# Fitting a minibinder to a plant cyclin-dependent kinase regulatory subunit

How does a small protein grip a surface where aromatic rings, charged side chains and exposed backbone lie side by side? This site on the cyclin-dependent kinases regulatory subunit of green plants offers strands rich in tyrosine, bordered by loops bearing acidic residues. A binder has to cover the nonpolar parts while giving polar groups a substitute for the water they lose.

All structures and binding effects described here are computed from models of the complex, not measured.

Target sequence: MGQIQYSEKYFDDTYEYRHVVLPPEVAKLLPKSRLLSENEWRAIGVQQSRGWVHYAIHRPEPHIMLFRRPLNYQQQQENQAQQAMLAK

Starting binder, 92 residues: GQYSNENFTADVRPAKYKGRPSVRINILFAKKLKPIVPKLKEYLKSYVFAVKGNERVLRIYVPMSKAPISEEEVEKTGSEIIEKVKEFIASQ

Each mutant is built on the parent, meaning the best design so far, and is compared with it. All replacements are in the binder.

## 1. Mutant A15K

What happens when Ala15, in the binder's second strand, becomes lysine?

Result: A15K is predicted to destabilize the complex, so the parent stays. Ala15 only grazes target Asp13. Lysine might seem a natural partner for that acid, but the mutant cannot be placed reliably on the target, leaving no contacts to explain the loss.

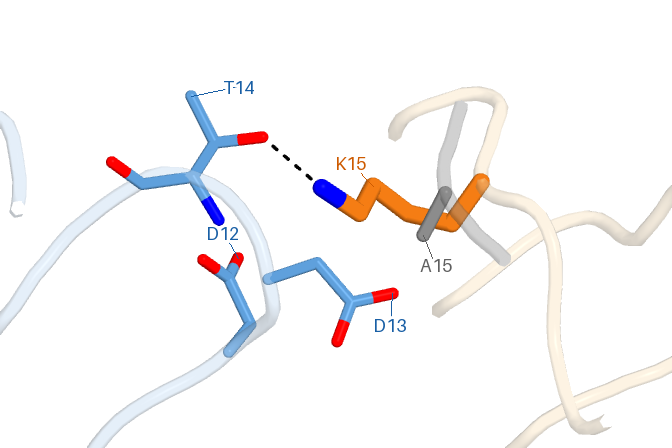
A15K beside target Asp12, Asp13 and Thr14, with the old side chain in gray, the new one in orange and target residues in blue. Here and below, any dashes link polar atoms that lie close in one sampled model; the description keeps to bonds found in a majority of the models.

## 2. Mutant Q2I

How does isoleucine compare with Gln2 in the binder's first strand?

Result: With Q2I, computed binding is about unchanged, and the parent is kept. Gln2 hydrogen-bonds to the backbone of target Tyr55 and rests against target Ala56. Isoleucine cannot make that bond but packs against both residues. Elsewhere, binder Asp11 loses its contact with target Tyr55 and its salt bridge to target Arg68, and binder Arg24 loses its hydrogen bond to target Tyr17. The added nonpolar packing may offset these losses.

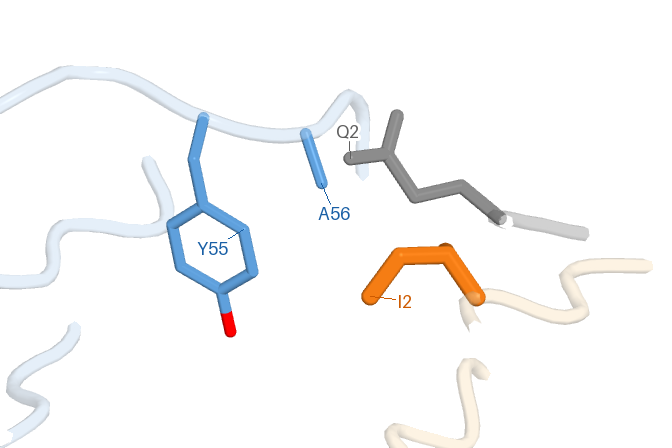
Q2I with target Tyr55 and Ala56.

## 3. Mutant Q2I with A15K

What do these two strand replacements do together?

Result: Computed binding goes down with Q2I and A15K, and neither is kept. The parent's contacts from Gln2 and Ala15 have no counterpart to inspect, because the mutant's binding mode is uncertain. The single mutants point to lysine as the likelier cause.

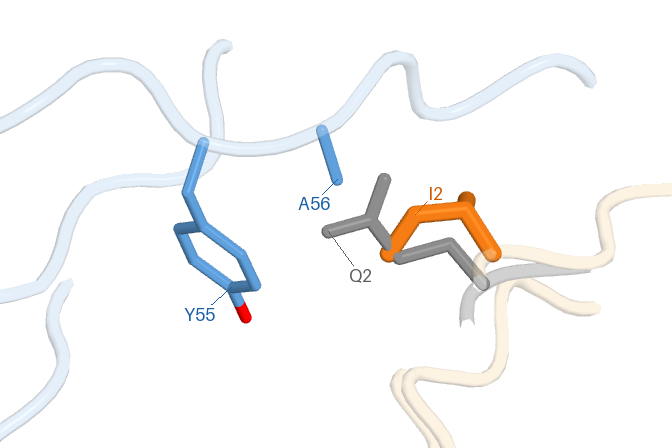
The Q2I replacement of this pair, near target Tyr55 and Ala56.

## 4. Mutant P38D with N54V

What follows when the binder takes aspartate in its first helix and valine in a loop?

Result: P38D with N54V leaves predicted stability much the same, so the parent stands. Position 38 makes no lasting target contact as either residue. Val54, unlike Asn54, lies against target Tyr10, and binder Arg59 now packs against target Phe11. However, binder Arg13 gives up its hydrogen bond to target Thr14, so gains and losses may cancel.

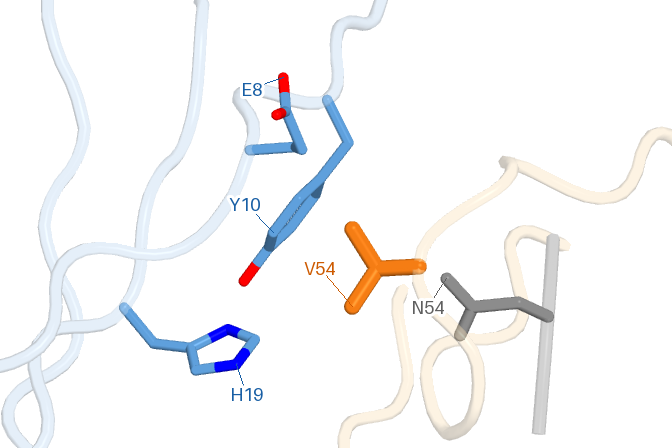
N54V near target Glu8, Tyr10 and His19, with the old binder overlaid on the new pose.

## 5. Mutant N54V with R59Q

What if the loop valine comes with glutamine in place of Arg59, in the binder's fourth strand?

Result: N54V with R59Q is predicted to stabilize the complex, and this mutant becomes the parent. Arg59 only skims target Tyr10 and Phe11, whereas Gln59 hydrogen-bonds to the Phe11 backbone. Position 54 has no persistent contact before or after. A neutral amide suits an exposed peptide group, which may explain the gain, though R59Q is not tested alone.

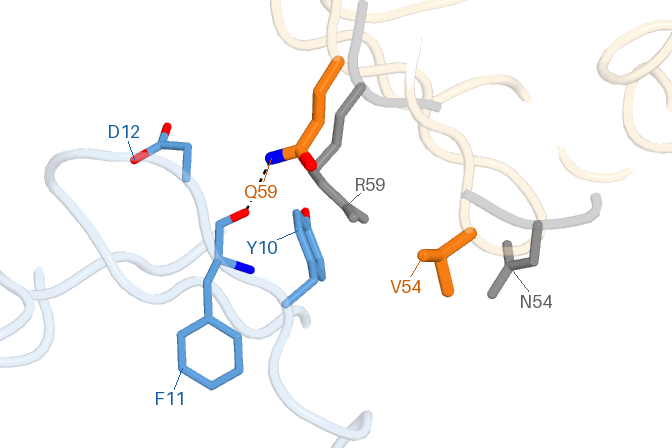
R59Q and N54V with target Tyr10, Phe11 and Asp12.

## 6. Mutant A15K with K34E

How does the binder respond to lysine at strand position 15 and a charge reversal in its first helix?

Result: Computed binding falls steeply with A15K and K34E, and the parent is retained. In the parent, Ala15 brushes target Asp13 and Lys34 has no regular partner on the target. The mutant gives no trustworthy arrangement of the complex. That echoes the earlier Lys15 mutants, although the share due to K34E cannot be separated here.

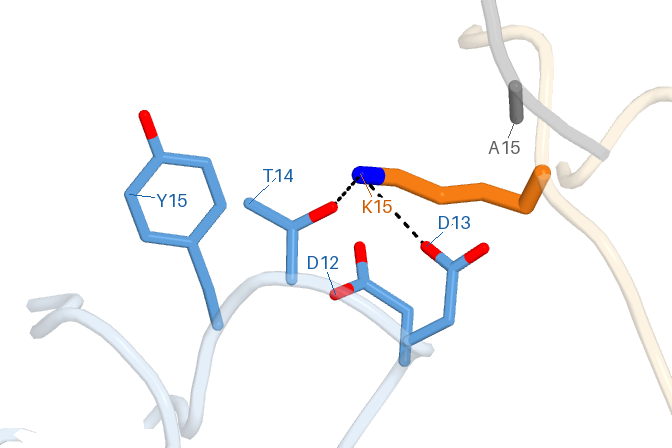
A15K with target Asp12, Asp13, Thr14 and Tyr15.

## 7. Mutant V37I

What does one extra methylene group do at Val37, in the binder's first helix?

Result: V37I is predicted to stabilize the complex greatly and is carried forward. Neither side chain keeps contact with the target, but binder Val54 now settles against target Tyr10. Isoleucine may improve the binder's internal packing and so shift that loop, though the contacts alone do not account for so large a gain.

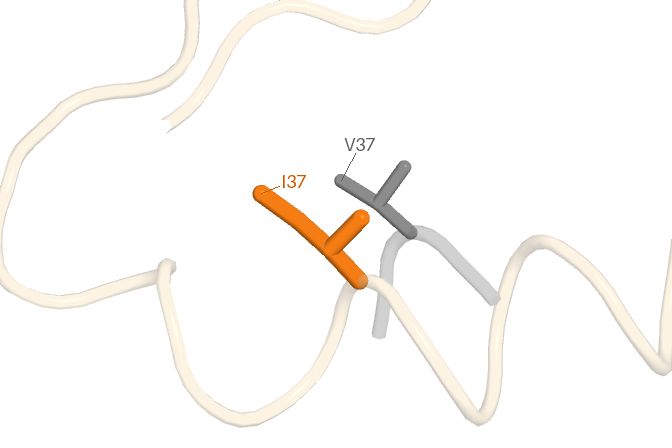
V37I, with no target residue near enough to be drawn.

## 8. Mutant G53A

What is the effect of adding a methyl group at Gly53, in a binder loop?

Result: G53A sends computed binding sharply down, so glycine stays. Neither residue engages the target consistently, and the contacts offer no explanation. A change in loop shape next to binder Val54 is possible but remains a guess.

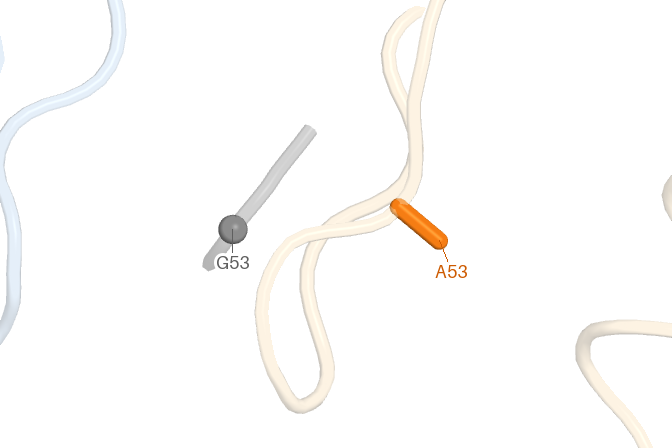
G53A, with the old binder superimposed on the new pose and no target residue close enough to show.

## 9. Mutant F8Y

Does a hydroxyl group on Phe8, in the binder's second strand, make a difference?

Result: F8Y is predicted to destabilize the complex and is dropped. Both rings make only glancing contact with target His58 and Pro60, so the cause is unclear. The hydroxyl gains no hydrogen bond to the target that might repay any water it sheds.

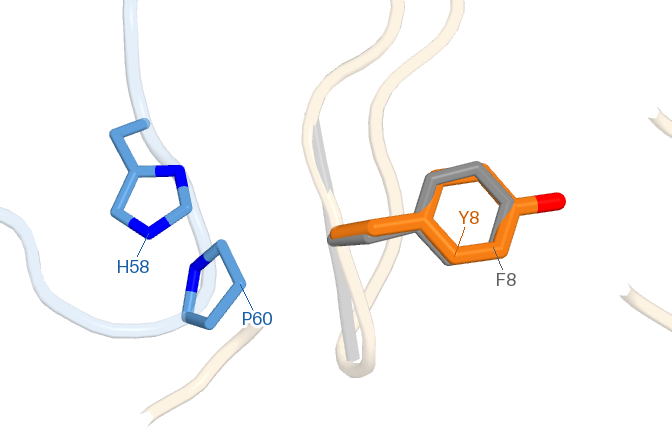
F8Y beside target His58 and Pro60.

## 10. Mutant T9F with A15G

What happens when the binder's second strand gains a ring at position 9 and loses a methyl group at position 15?

Result: T9F with A15G is predicted to destabilize the complex severely, and the parent remains. Thr9 hydrogen-bonds to target His58 and the Ile57 backbone while packing against His58 and Leu66. Phe9 lacks those bonds and lies against target Tyr55, Ala56 and Leu66. Gly15, like alanine, hardly reaches target Asp13.

Binder Gln2 and Ser4 also lose hydrogen bonds to the target backbone, and binder Asp11 leaves target Tyr55. New links from binder Arg24 to target Asp13, and from binder Asn26 to target Asp12 and Tyr17, do not compensate. The ring may disrupt a close polar fit, but glycine could also loosen the strand.

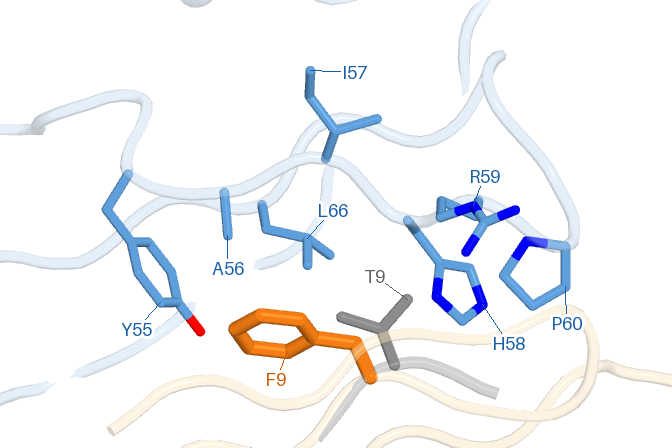
T9F among target Tyr55 through Pro60 and Leu66.

## 11. Mutant G53K

How does lysine fare at the binder's loop position 53?

Result: Computed binding holds roughly level with G53K, which is not adopted. Like glycine, lysine finds no stable target contact, although binder Glu55 gains a hydrogen bond to the backbone of target Glu8. Since this much larger residue is tolerated, simple crowding or a strict need for glycine cannot explain the alanine result.

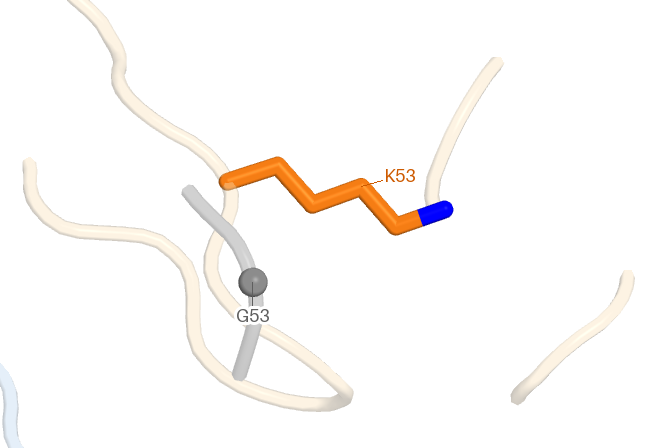
G53K, with the old binder laid over the new pose and no target residue within drawing range.

## 12. Mutant T9Y

What does tyrosine, with both a ring and a hydroxyl, do in place of binder Thr9?

Result: With T9Y, computed binding goes down by a large margin, and threonine is kept. Tyr9 touches target Ala56, His58 and Leu66 but loses threonine's hydrogen bonds to Ile57 and His58. Binder Gln2 and Ser4 lose their bonds to target Tyr55 and Arg59, respectively, while binder Arg13 gains a salt bridge to target Asp13. Both aromatic replacements thus disturb the same neighbors, suggesting that a ring is too bulky here.

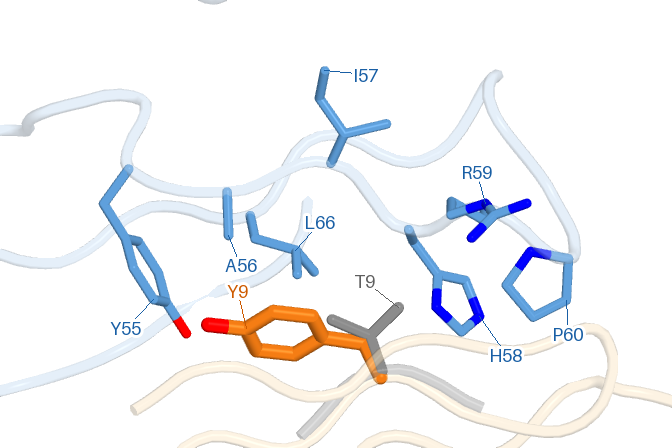
T9Y among target Tyr55 through Pro60 and Leu66.

## 13. Mutant Q2V

What comes of putting valine at Gln2, in the binder's first strand?

Result: Q2V is predicted to destabilize the complex and is set aside. Valine still meets target Ala56 but cannot hydrogen-bond to the Tyr55 backbone. Farther off, binder Arg24 gains packing with target Tyr17, while binder Val54 parts from target Tyr10. Unlike isoleucine, valine may be too short to repay the lost bond with nonpolar contact.

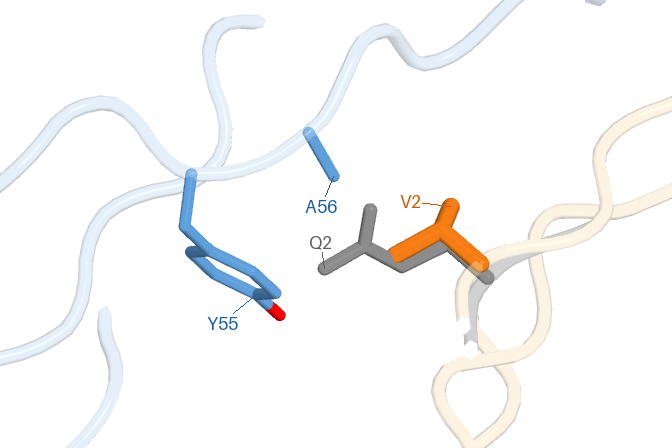
Q2V next to target Tyr55 and Ala56.

## 14. Mutant R13V with V57H

What if the binder's second strand trades arginine for valine, and its fourth trades valine for histidine?

Result: Computed binding drops heavily with R13V and V57H, so the parent stays. Arg13 forms a salt bridge with target Asp12 and lies against Tyr15, despite the like charge of target Arg68 nearby. Val57 packs against target Tyr10. The mutant has no dependable modelled position. Removing the salt bridge or making a nonpolar contact more polar could each be responsible.

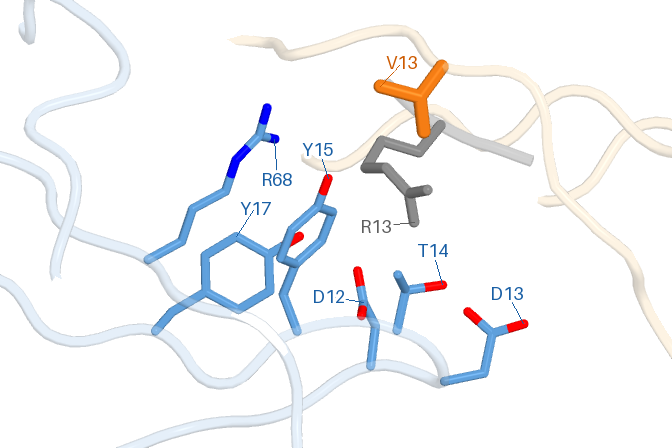
R13V with target Asp12, Asp13, Thr14, Tyr15, Tyr17 and Arg68.

## 15. Mutant Q2L with K34E

How does leucine at binder position 2 combine with the charge reversal in the first helix?

Result: Computed binding goes up with Q2L and K34E, and both pass into the new parent. Leu2 keeps the contact with target Ala56 and gives up the hydrogen bond to Tyr55. Position 34 has no sustained target contact with either charge. Leucine may be cheaper to bury than glutamine, or glutamate may act through the helix, but neither replacement is tested alone.

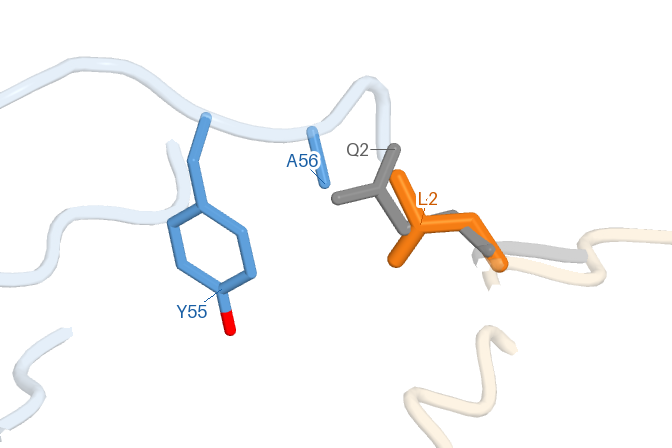
Q2L alongside target Tyr55 and Ala56.

## 16. Mutant L2I

Does it matter where the side chain branches at binder position 2?

Result: L2I leaves computed binding essentially where it is, and leucine stays. Isoleucine adds contact with target Tyr55 to the existing one with Ala56, without a clear benefit. These equally large nonpolar residues appear interchangeable here.

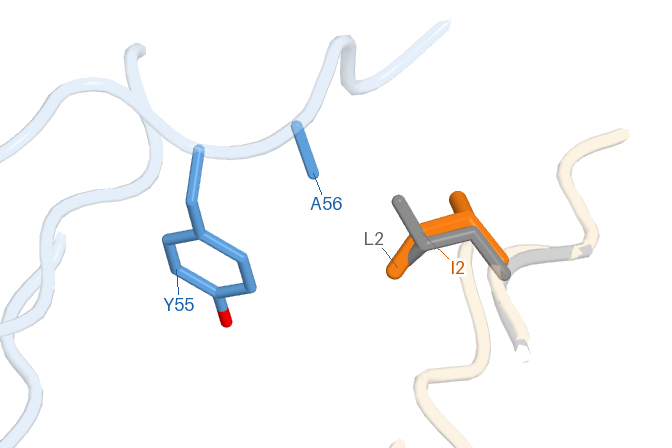
L2I with target Tyr55 and Ala56.

## Which design comes out best?

The best is mutant 15, which carries Q2L, K34E, V37I, N54V and R59Q. Its computed binding is far above that of the starting binder, and its interface is predicted with confidence.

Final binder: GLYSNENFTADVRPAKYKGRPSVRINILFAKKLEPIIPKLKEYLKSYVFAVKGVERVLQIYVPMSKAPISEEEVEKTGSEIIEKVKEFIASQ

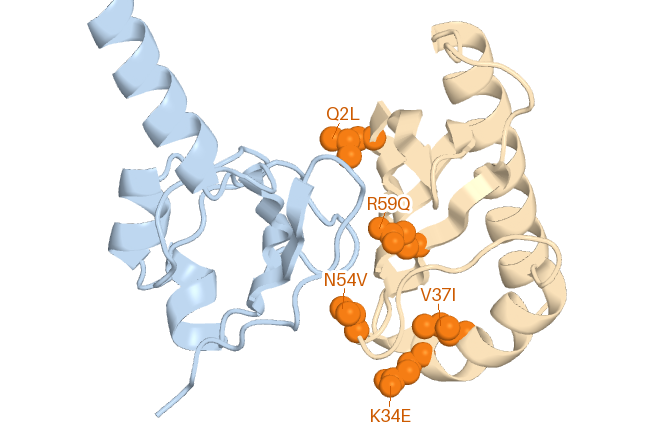
The whole final complex, with the target in pale blue, the binder in pale orange and side chains that differ from the start as orange spheres.

## What does this target want from a binder?

Along the target loop from Tyr55 to Glu61, the predictions favor small polar side chains: binder Thr9 bonds to His58, and binder Ser4 to the Arg59 backbone. Binder position 2 accepts leucine or isoleucine against target Ala56. Binder Leu28 and Ala30 add nonpolar contact with target His58 and Pro60.

The favored design meets the target's acids with arginine, pairing binder Arg13 and Arg24 with Asp12, and binder Arg56 with Glu61. Binder Val51, Val54 and Val57 cover target Tyr10, while the amide of binder Gln59 bonds to the backbone of target Phe11. Away from the interface, isoleucine is strongly preferred to valine at binder position 37.

In the binder, the predictions disfavor aromatic rings at position 9, lysine at 15, valine at 2, tyrosine at 8, alanine at 53, and R13V combined with V57H.